Designing an antibody Fv against the pyocin activator protein PrtN

The binder covered a mostly helical surface of PrtN, a pyocin activator protein from an unclassified Bradyrhizobium, where aromatic and aliphatic side chains lay among polar and charged ones. However plausible they look, all structures and binding effects here were computed rather than measured.

Target: MLTGDCMTMLDLRQHYSSGGKPASRSFIYALEAQGELPPSVLLGGKRVWSRHAVLERDAARFRKAEERAVSSGKAA

Starting Fv: VH: QVQLQQSGAELVRPGTSVKVSCKASGYSENSRGMQWIKQRPGQGLEWIGVIFPEFGVEDYNANFKGKATLTADKSSSIVYMQLSSLTSDDSAVYFCARMRFYGQDSRAYWGQGTTLTVSS VL: DVVMTQTPLSLPVSLGDQASISCSSSQSLESFGMIAFRHWYLQKPGQSPKLLIYKDSNLASGVPDRFSGSGSGTYFTLKISRVEAEDLGVYFCSQILGPRSTFGGGTKLEIK

The two are predicted to dock like this:
Amino acid sequence: MLTGDCMTMLDLRQHYSSGGKPASRSFIYALEAQGELPPSVLLGGKRVWSRHAVLERDAARFRKAEERAVSSGKAA
Amino acid sequence: QVQLQQSGAELVRPGTSVKVSCKASGYSENSRGMQWIKQRPGQGLEWIGVIFPEFGVEDYNANFKGKATLTADKSSSIVYMQLSSLTSDDSAVYFCARMRFYGQDSRAYWGQGTTLTVSS
Amino acid sequence: DVVMTQTPLSLPVSLGDQASISCSSSQSLESFGMIAFRHWYLQKPGQSPKLLIYKDSNLASGVPDRFSGSGSGTYFTLKISRVEAEDLGVYFCSQILGPRSTFGGGTKLEIK
Repeated sequence: MLTGDCMTMLDLRQHYSSGGKPASRSFIYALEAQGELPPSVLLGGKRVWSRHAVLERDAARFRKAEERAVSSGKAA
Repeated sequence: QVQLQQSGAELVRPGTSVKVSCKASGYSENSRGMQWIKQRPGQGLEWIGVIFPEFGVEDYNANFKGKATLTADKSSSIVYMQLSSLTSDDSAVYFCARMRFYGQDSRAYWGQGTTLTVSS
Repeated sequence: DVVMTQTPLSLPVSLGDQASISCSSSQSLESFGMIAFRHWYLQKPGQSPKLLIYKDSNLASGVPDRFSGSGSGTYFTLKISRVEAEDLGVYFCSQILGPRSTFGGGTKLEIK
């Protein structure tokens, strides 16, 4: 059982919390549809997402935002 | 090859209801949401809502809560939109759409549209 | 509630001209820590919209490279380097926040 390697729907909703509220289920499924989450898989009948793949996509989004801020700011 | 086929045009009287269907065929993308969009003649696009049939989840534009109801038959890959208490303001073309944004194979699939005419 | 303002409403051009269409949103979603995506569509008369550009600047499959997109903050832009006859029609920007979409009012690209 690879519980530390996987995230559930509850884990994802909490991970993308905003304003102290967990994200909705529709928000999570919309992110997956937009390619901003890895596809889910079924392990032992539970729908889960790879924690590594989730975090990798988060990091990619953050890098793009940082690149835009540096370009805009003219500081680089 | 993904196709979204919508039901045919409807001519209805005010105060009635109508149910528009959207059938997905071709490449299987059952985990994706199906969106519905309204376009009045000569006007822009207005988002109605989305349904994720695989997960039993819907979300609506506040302007369409109580007006539109999205349902699905998962076994047939058909999504439905019911519009209630029809008025002339509901006369429009209605599209179903499904978006796919994965790497280099990013596409949007739109149905052909269903024209609804509400005639007094 | 996010409002999308698209300009201009009508853009008369000659074939071969450069064209530029802009959208702005009423809120900067990056400043709220939210994840939002911005796209461009072309709709020809009697047809469904077709995706041109997704996530600010990525060309959709089969879209020629005379189209380009960019975005910064609340503002994003579609450019056509040389307008061809097949480019005429109505352009819509959109913004997607989670499951929700908002569309700009449209820009009609037409011959002078």

Numbering is sequential along each chain. Initially, heavy-chain CDR-H2 lay against the target helix spanning Arg25 to Gln34. CDR-H3 met the end of that helix, and the light chain reached it as well as target Tyr16, Glu36 and Arg61. Each variant was made from the incumbent, the best design so far, and compared with it.

1. Light-chain P99H, in CDR-L3, was expected to hurt badly. The proline had rested against target Ser26, Phe27 and Ala30, and the variant could not be placed reliably. A larger, polar ring probably suited this close approach to the helix poorly.

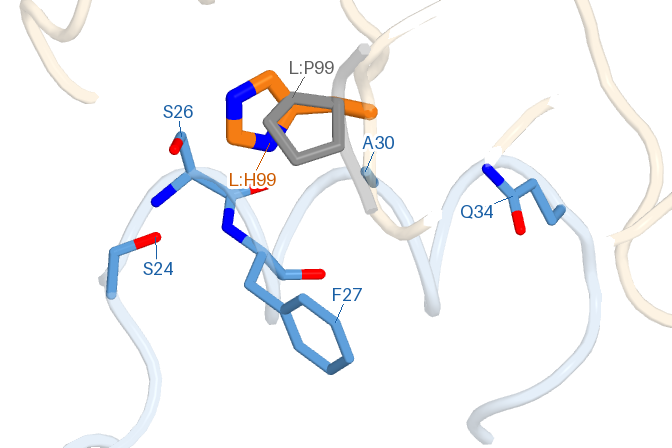
Light-chain P99H overlaid on the earlier pose, with the old side chain gray, the new one orange and target residues, including Ser26, Phe27 and Ala30, blue. Only one of the repeated predictions is pictured each time, with dashes for its possible hydrogen bonds; some don't hold up in repeat predictions, and the text doesn't count them.

2. Heavy-chain R32Y, in CDR-H1, was expected to hurt. The arginine had only grazed target Ala33, yet tyrosine left the binding geometry uncertain. So faint a contact did not explain the loss.

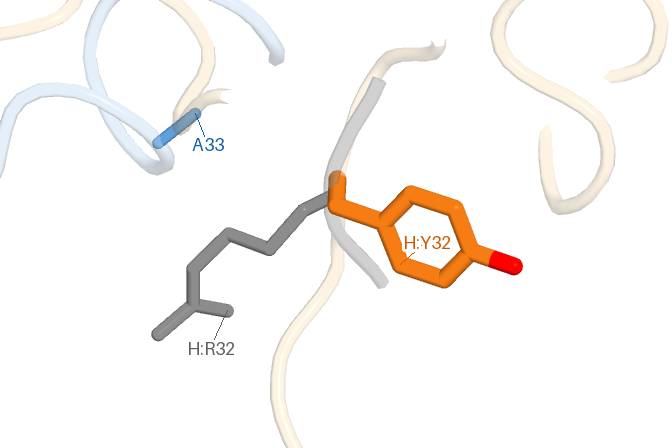
Heavy-chain R32Y overlaid on the earlier pose, beside target Ala33.

3. Light-chain G98R, in CDR-L3, was expected to hurt. The glycine backbone had hydrogen-bonded to target Gln34, and no dependable arrangement emerged with arginine. The loop may have needed glycine's small size or backbone freedom to present that bond.

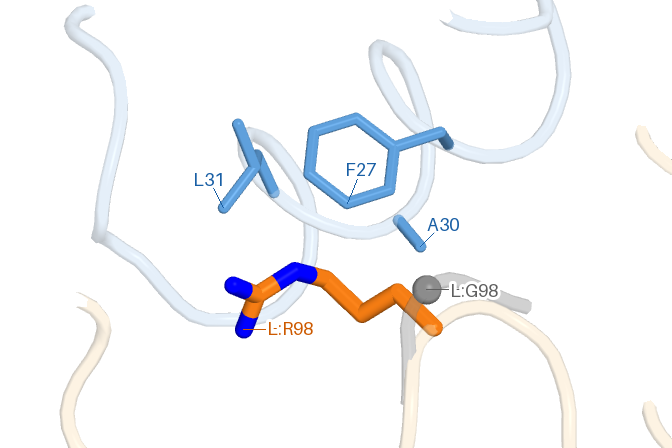
Light-chain G98R near target Phe27, Ala30 and Leu31.

4. Light-chain I96L, in CDR-L3, was expected to help, and this variant became the incumbent. Isoleucine had hardly reached target Gln34, whereas leucine packed against it, perhaps because its branch lies farther from the backbone. The gain came despite light-chain Phe37 losing contact with that glutamine and the heavy-chain Phe55 backbone losing its hydrogen bond to target Arg25.

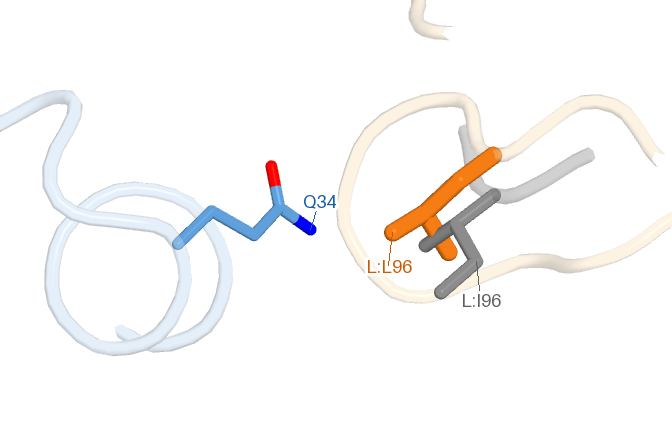
Light-chain I96L beside target Gln34.

5. Heavy-chain Y102W in CDR-H3, with light-chain M34Q and I35R in CDR-L1, was expected to hurt severely. The tyrosine had touched target Gly35, the methionine target Arg61 and Phe62, and the isoleucine target Tyr16, Phe27 and Leu31. No trustworthy complex resulted. Putting arginine on a hydrophobic patch was a plausible cause, but the changes were not separated.

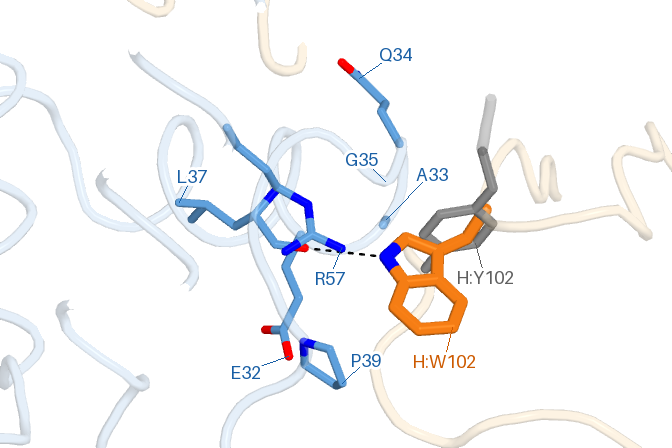
Heavy-chain Y102W near target Glu32, Gln34 and Gly35.

6. Heavy-chain F55P, in CDR-H2, was expected to hurt greatly. Phenylalanine had lain against target Tyr29 and Arg47, while the proline variant had no well-defined placement. Proline restricts the backbone and removes its amide hydrogen, so it may have distorted the loop.

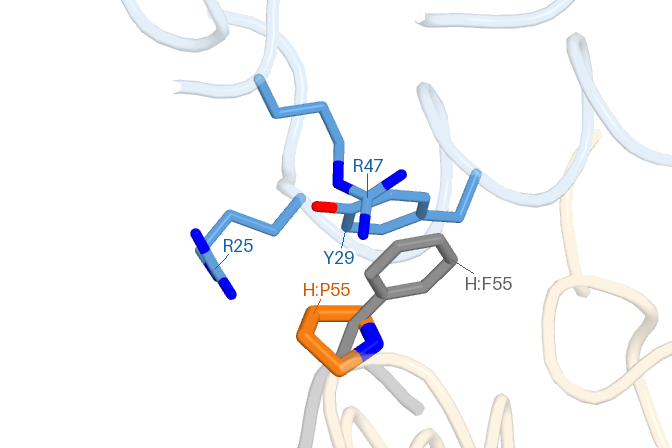
Heavy-chain F55P with target Arg25, Tyr29 and Arg47.

7. Light-chain F37L, in CDR-L1, was expected to hurt. Leucine kept the contact with target Glu36 and added Gln34, but the binder shifted. Light-chain Met34 left target Phe62 for Tyr16, Phe27 and Leu31, while light-chain Ile35 lost target Tyr16 and Phe27. The aromatic ring may have held the loop in a better position.

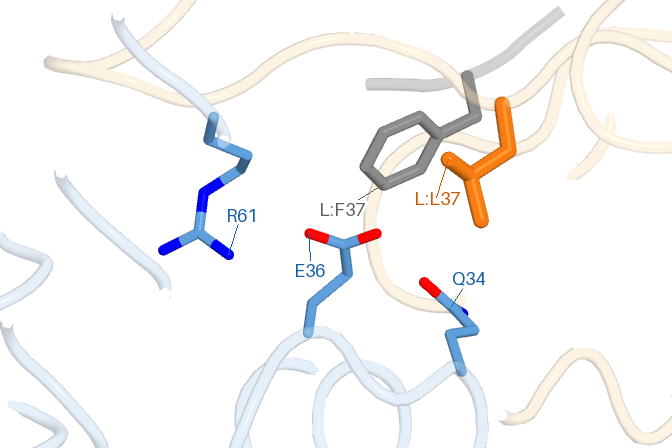
Light-chain F37L with target Gln34, Glu36 and Arg61.

8. Together, heavy-chain S31P, F55V and Y102G, one in each CDR, were expected to help, and all were carried forward. Proline packed against target Glu32, where serine had made no lasting contact. Valine kept target Tyr29 but gave up Arg47, and glycine lost the tyrosine's contact with target Gly35. The new packing or altered loop shapes may have outweighed those losses, though no single change could be credited.

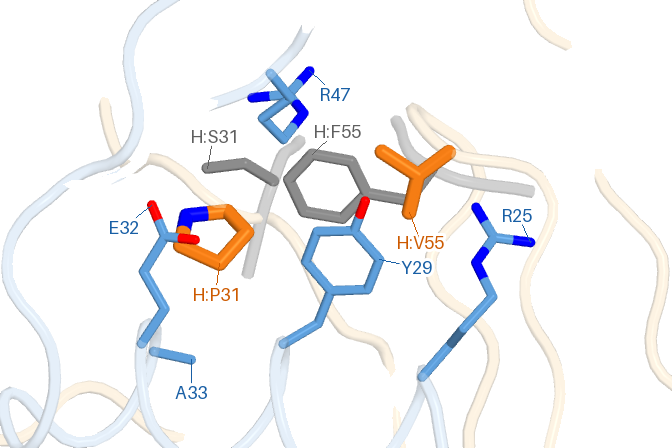
Heavy-chain F55V and S31P near target Tyr29, Glu32 and Arg47.

9. Light-chain D56V, in CDR-L2, was expected to make little difference, so the incumbent stayed. Valine packed against target Arg68, which aspartate had only brushed, and light-chain Phe37 gained contact with target Arg61. The extra packing may simply have offset the loss of a negative charge near arginine.

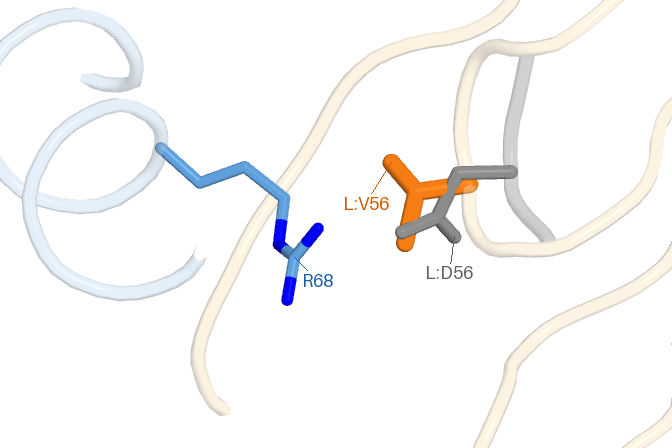
Light-chain D56V beside target Arg68.

10. Heavy-chain V55I, in CDR-H2, was expected to hurt sharply. Both side chains packed against target Tyr29, so the contacts did not explain why one extra carbon cost so much.

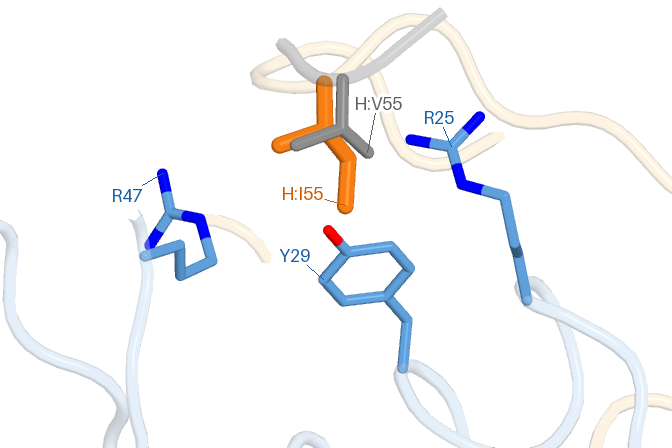
Heavy-chain V55I with target Arg25, Tyr29 and Arg47.

11. Heavy-chain V55Y was expected to be about neutral, and valine was retained. Tyrosine kept target Tyr29, reached Arg47 and hydrogen-bonded to Glu32. Among other rearrangements, heavy-chain Val57 lost target Arg25 and light-chain Lys55 lost its hydrogen bond to the target Gln34 backbone. Gains and losses apparently balanced, and the tolerance for tyrosine argued against a simple size limit here.

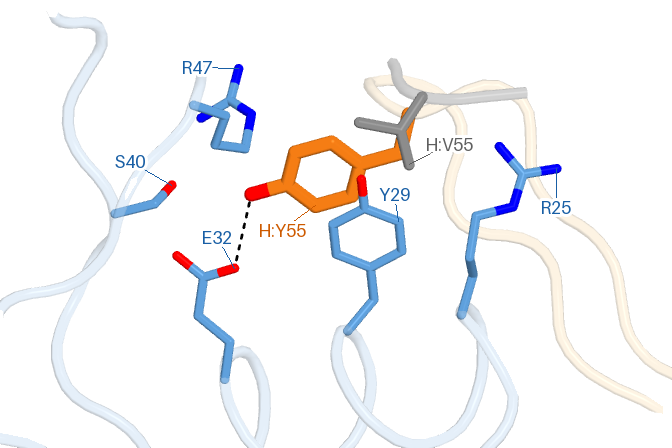
Heavy-chain V55Y with target Tyr29, Glu32 and Arg47.

12. In CDR-L3, light-chain L96R was expected to hurt badly. Leucine had packed against target Gln34, and with arginine the complex could not be modelled convincingly. A long, charged side chain was probably hard to accommodate where a compact hydrophobic one had fitted.

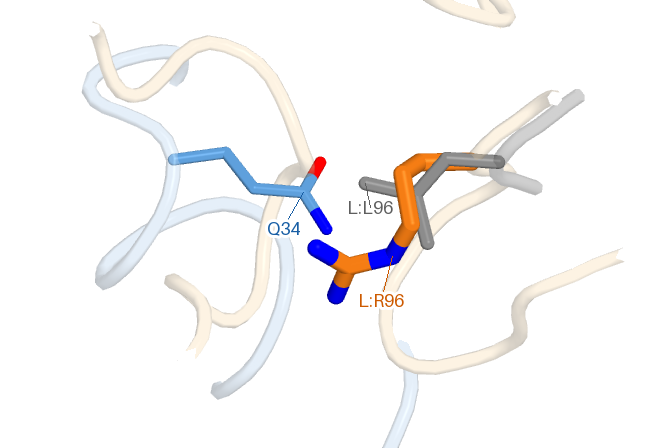
Light-chain L96R overlaid on the earlier pose, beside target Gln34.

13. Light-chain G98R, now made in the updated incumbent, was expected to hurt severely. Glycine had still supplied its backbone hydrogen bond to target Gln34, and arginine again left the placement uncertain. The intervening changes had apparently made no room for it.

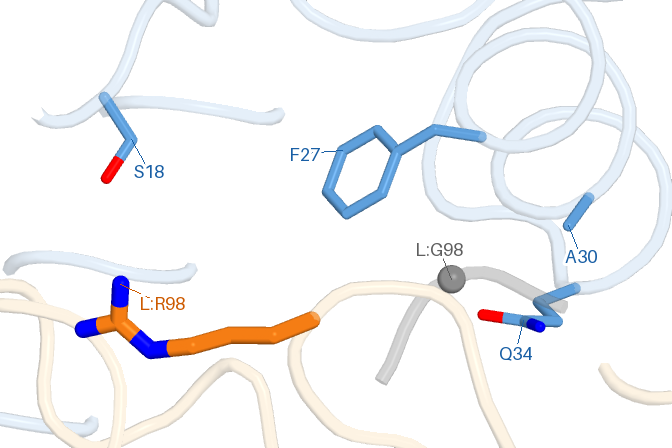
Light-chain G98R overlaid on the earlier pose, near target Phe27, Ala30 and Gln34.

14. Heavy-chain F52L, in CDR-H2, was expected to hurt a great deal. The ring had spanned target Ser26, Tyr29 and Ala30, and leucine yielded no reliable binding mode. Hydrophobicity alone seemed insufficient, perhaps because a broad, flat ring covered adjacent helical turns better.

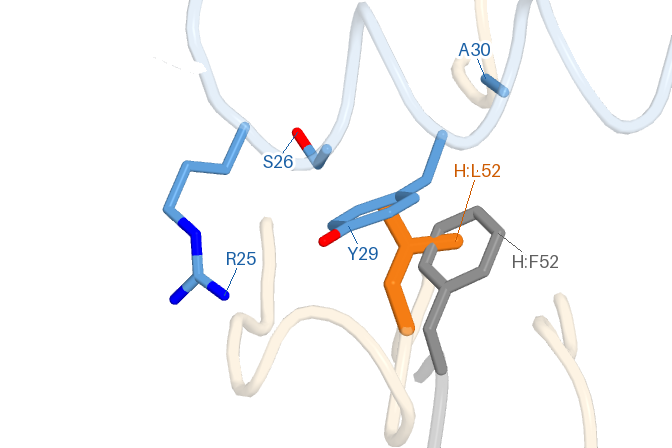
Heavy-chain F52L overlaid on the earlier pose, near target Ser26, Tyr29 and Ala30.

15. Light-chain I35L, in CDR-L1, was expected to help and was carried forward. Both isomers contacted target Tyr16, Phe27, Leu31 and Arg61. With the partners unchanged, the likely explanation was a better fit of leucine's shape to this largely hydrophobic patch.

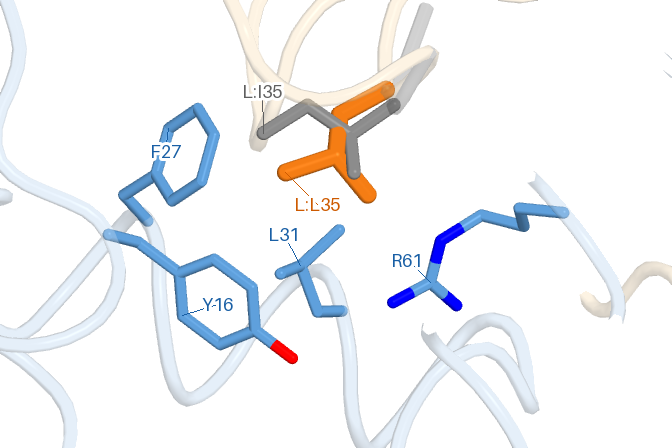
Light-chain I35L with target Tyr16, Phe27, Leu31 and Arg61.

16. At the same position, light-chain L35V was expected to hurt greatly. Valine lost leucine's whole patch and only skimmed target Arg68. Light-chain Phe32 picked up target Tyr16 and Ser17, and light-chain Met34 traded target Ala65 for Phe27. Valine was probably too short to anchor the loop, and its neighbors were poor substitutes.

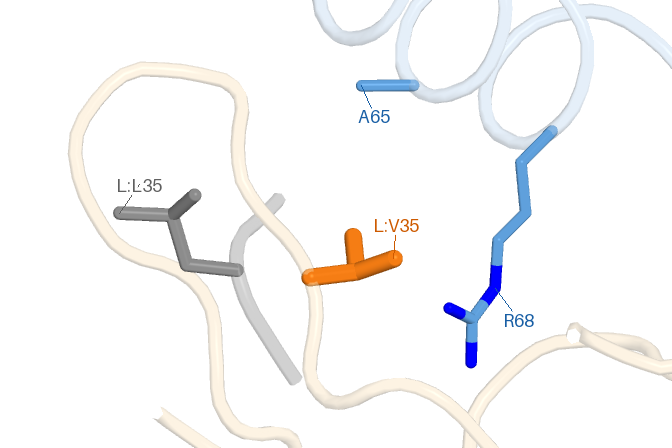
Light-chain L35V near target Ala65 and Arg68, with the old binder overlaid on the new pose.

17. Heavy-chain R32G, in CDR-H1, was expected to hurt. Arginine had no persistent target contact, whereas glycine brushed target Ala33 and heavy-chain Phe101 gained a backbone hydrogen bond with target Gly35. These contacts did not account for the result. Since tyrosine had also fared worse, arginine may have contributed indirectly through loop structure or charge.

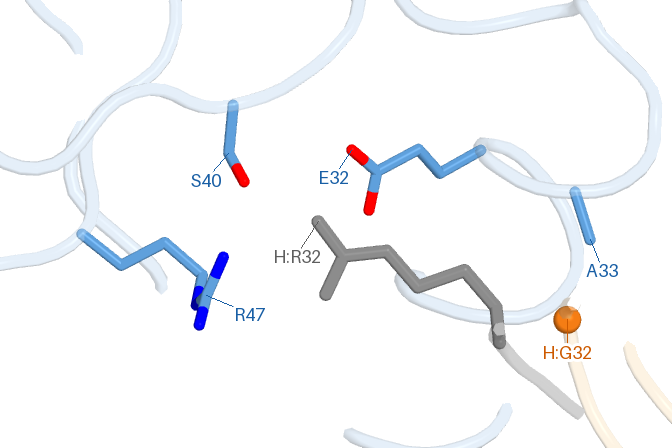
Heavy-chain R32G near target Glu32 and Ala33.

18. The combination of heavy-chain F52M and G102H with light-chain P99Y was expected to hurt. Methionine kept target Ser26 and Tyr29 but lost Ala30, while tyrosine kept only target Ala30 of the proline's partners. Histidine found no steady partner where glycine had grazed target Gln34. Heavy-chain Asp59 also lost its hydrogen bond to target Ser26, and light-chain Leu96 its packing against target Gln34. Poorer coverage of the helix was the likely cost, though no one change could be blamed.

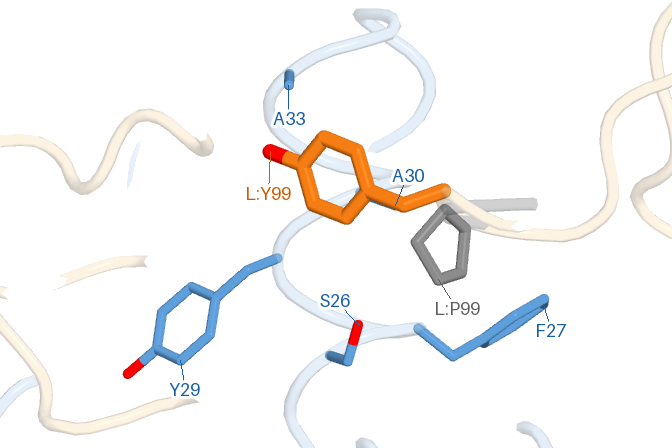
Light-chain P99Y near target Ser26, Phe27 and Ala30.

The best design was variant 15, carrying heavy-chain S31P, F55V and Y102G and light-chain I35L and I96L. It was predicted to be far better than the start, with a confidently modelled interface.

Final Fv: VH: QVQLQQSGAELVRPGTSVKVSCKASGYSENPRGMQWIKQRPGQGLEWIGVIFPEVGVEDYNANFKGKATLTADKSSSIVYMQLSSLTSDDSAVYFCARMRFGGQDSRAYWGQGTTLTVSS VL: DVVMTQTPLSLPVSLGDQASISCSSSQSLESFGMLAFRHWYLQKPGQSPKLLIYKDSNLASGVPDRFSGSGSGTYFTLKISRVEAEDLGVYFCSQLLGPRSTFGGGTKLEIK

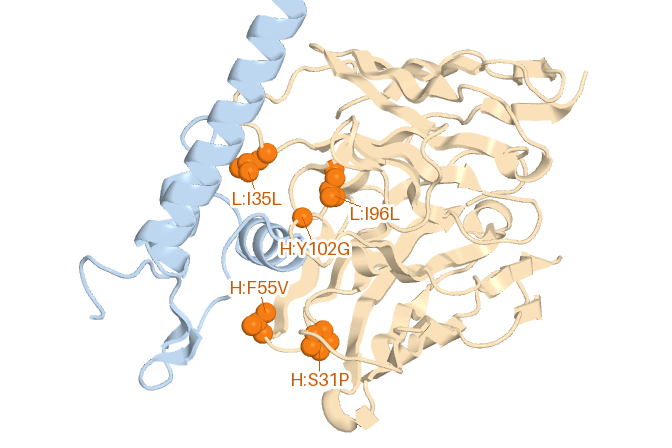
The final complex, with the target pale blue, the binder pale orange and side chains that differ from the start as orange spheres.

Overall, the predictions favored a close fit along the target helix from Arg25 to Gln34. On the heavy chain, that meant aromatic Phe52 across target Ser26, Tyr29 and Ala30, supported by Val57 packing and an Asp59 hydrogen bond, neither of which was varied. Heavy-chain position 55 accepted valine or tyrosine against target Tyr29, while heavy-chain Pro31 and Gly102 were favored only as part of a group.

On the light chain, the predictions favored leucine at 35 for the patch of target Tyr16, Phe27 and Leu31, leucine at 96 against target Gln34, phenylalanine at 37, and compact Gly98 and Pro99 beside the helix. Light-chain Lys55 and Asp56 formed modelled salt bridges with target Glu36 and Arg68, respectively, although the aspartate was replaceable.

The predictions disfavored arginine at light-chain 96 or 98, larger rings at light-chain 99, valine at light-chain 35, leucine in place of heavy-chain Phe52 or light-chain Phe37, proline or isoleucine at heavy-chain 55, and tyrosine or glycine in place of heavy-chain Arg32.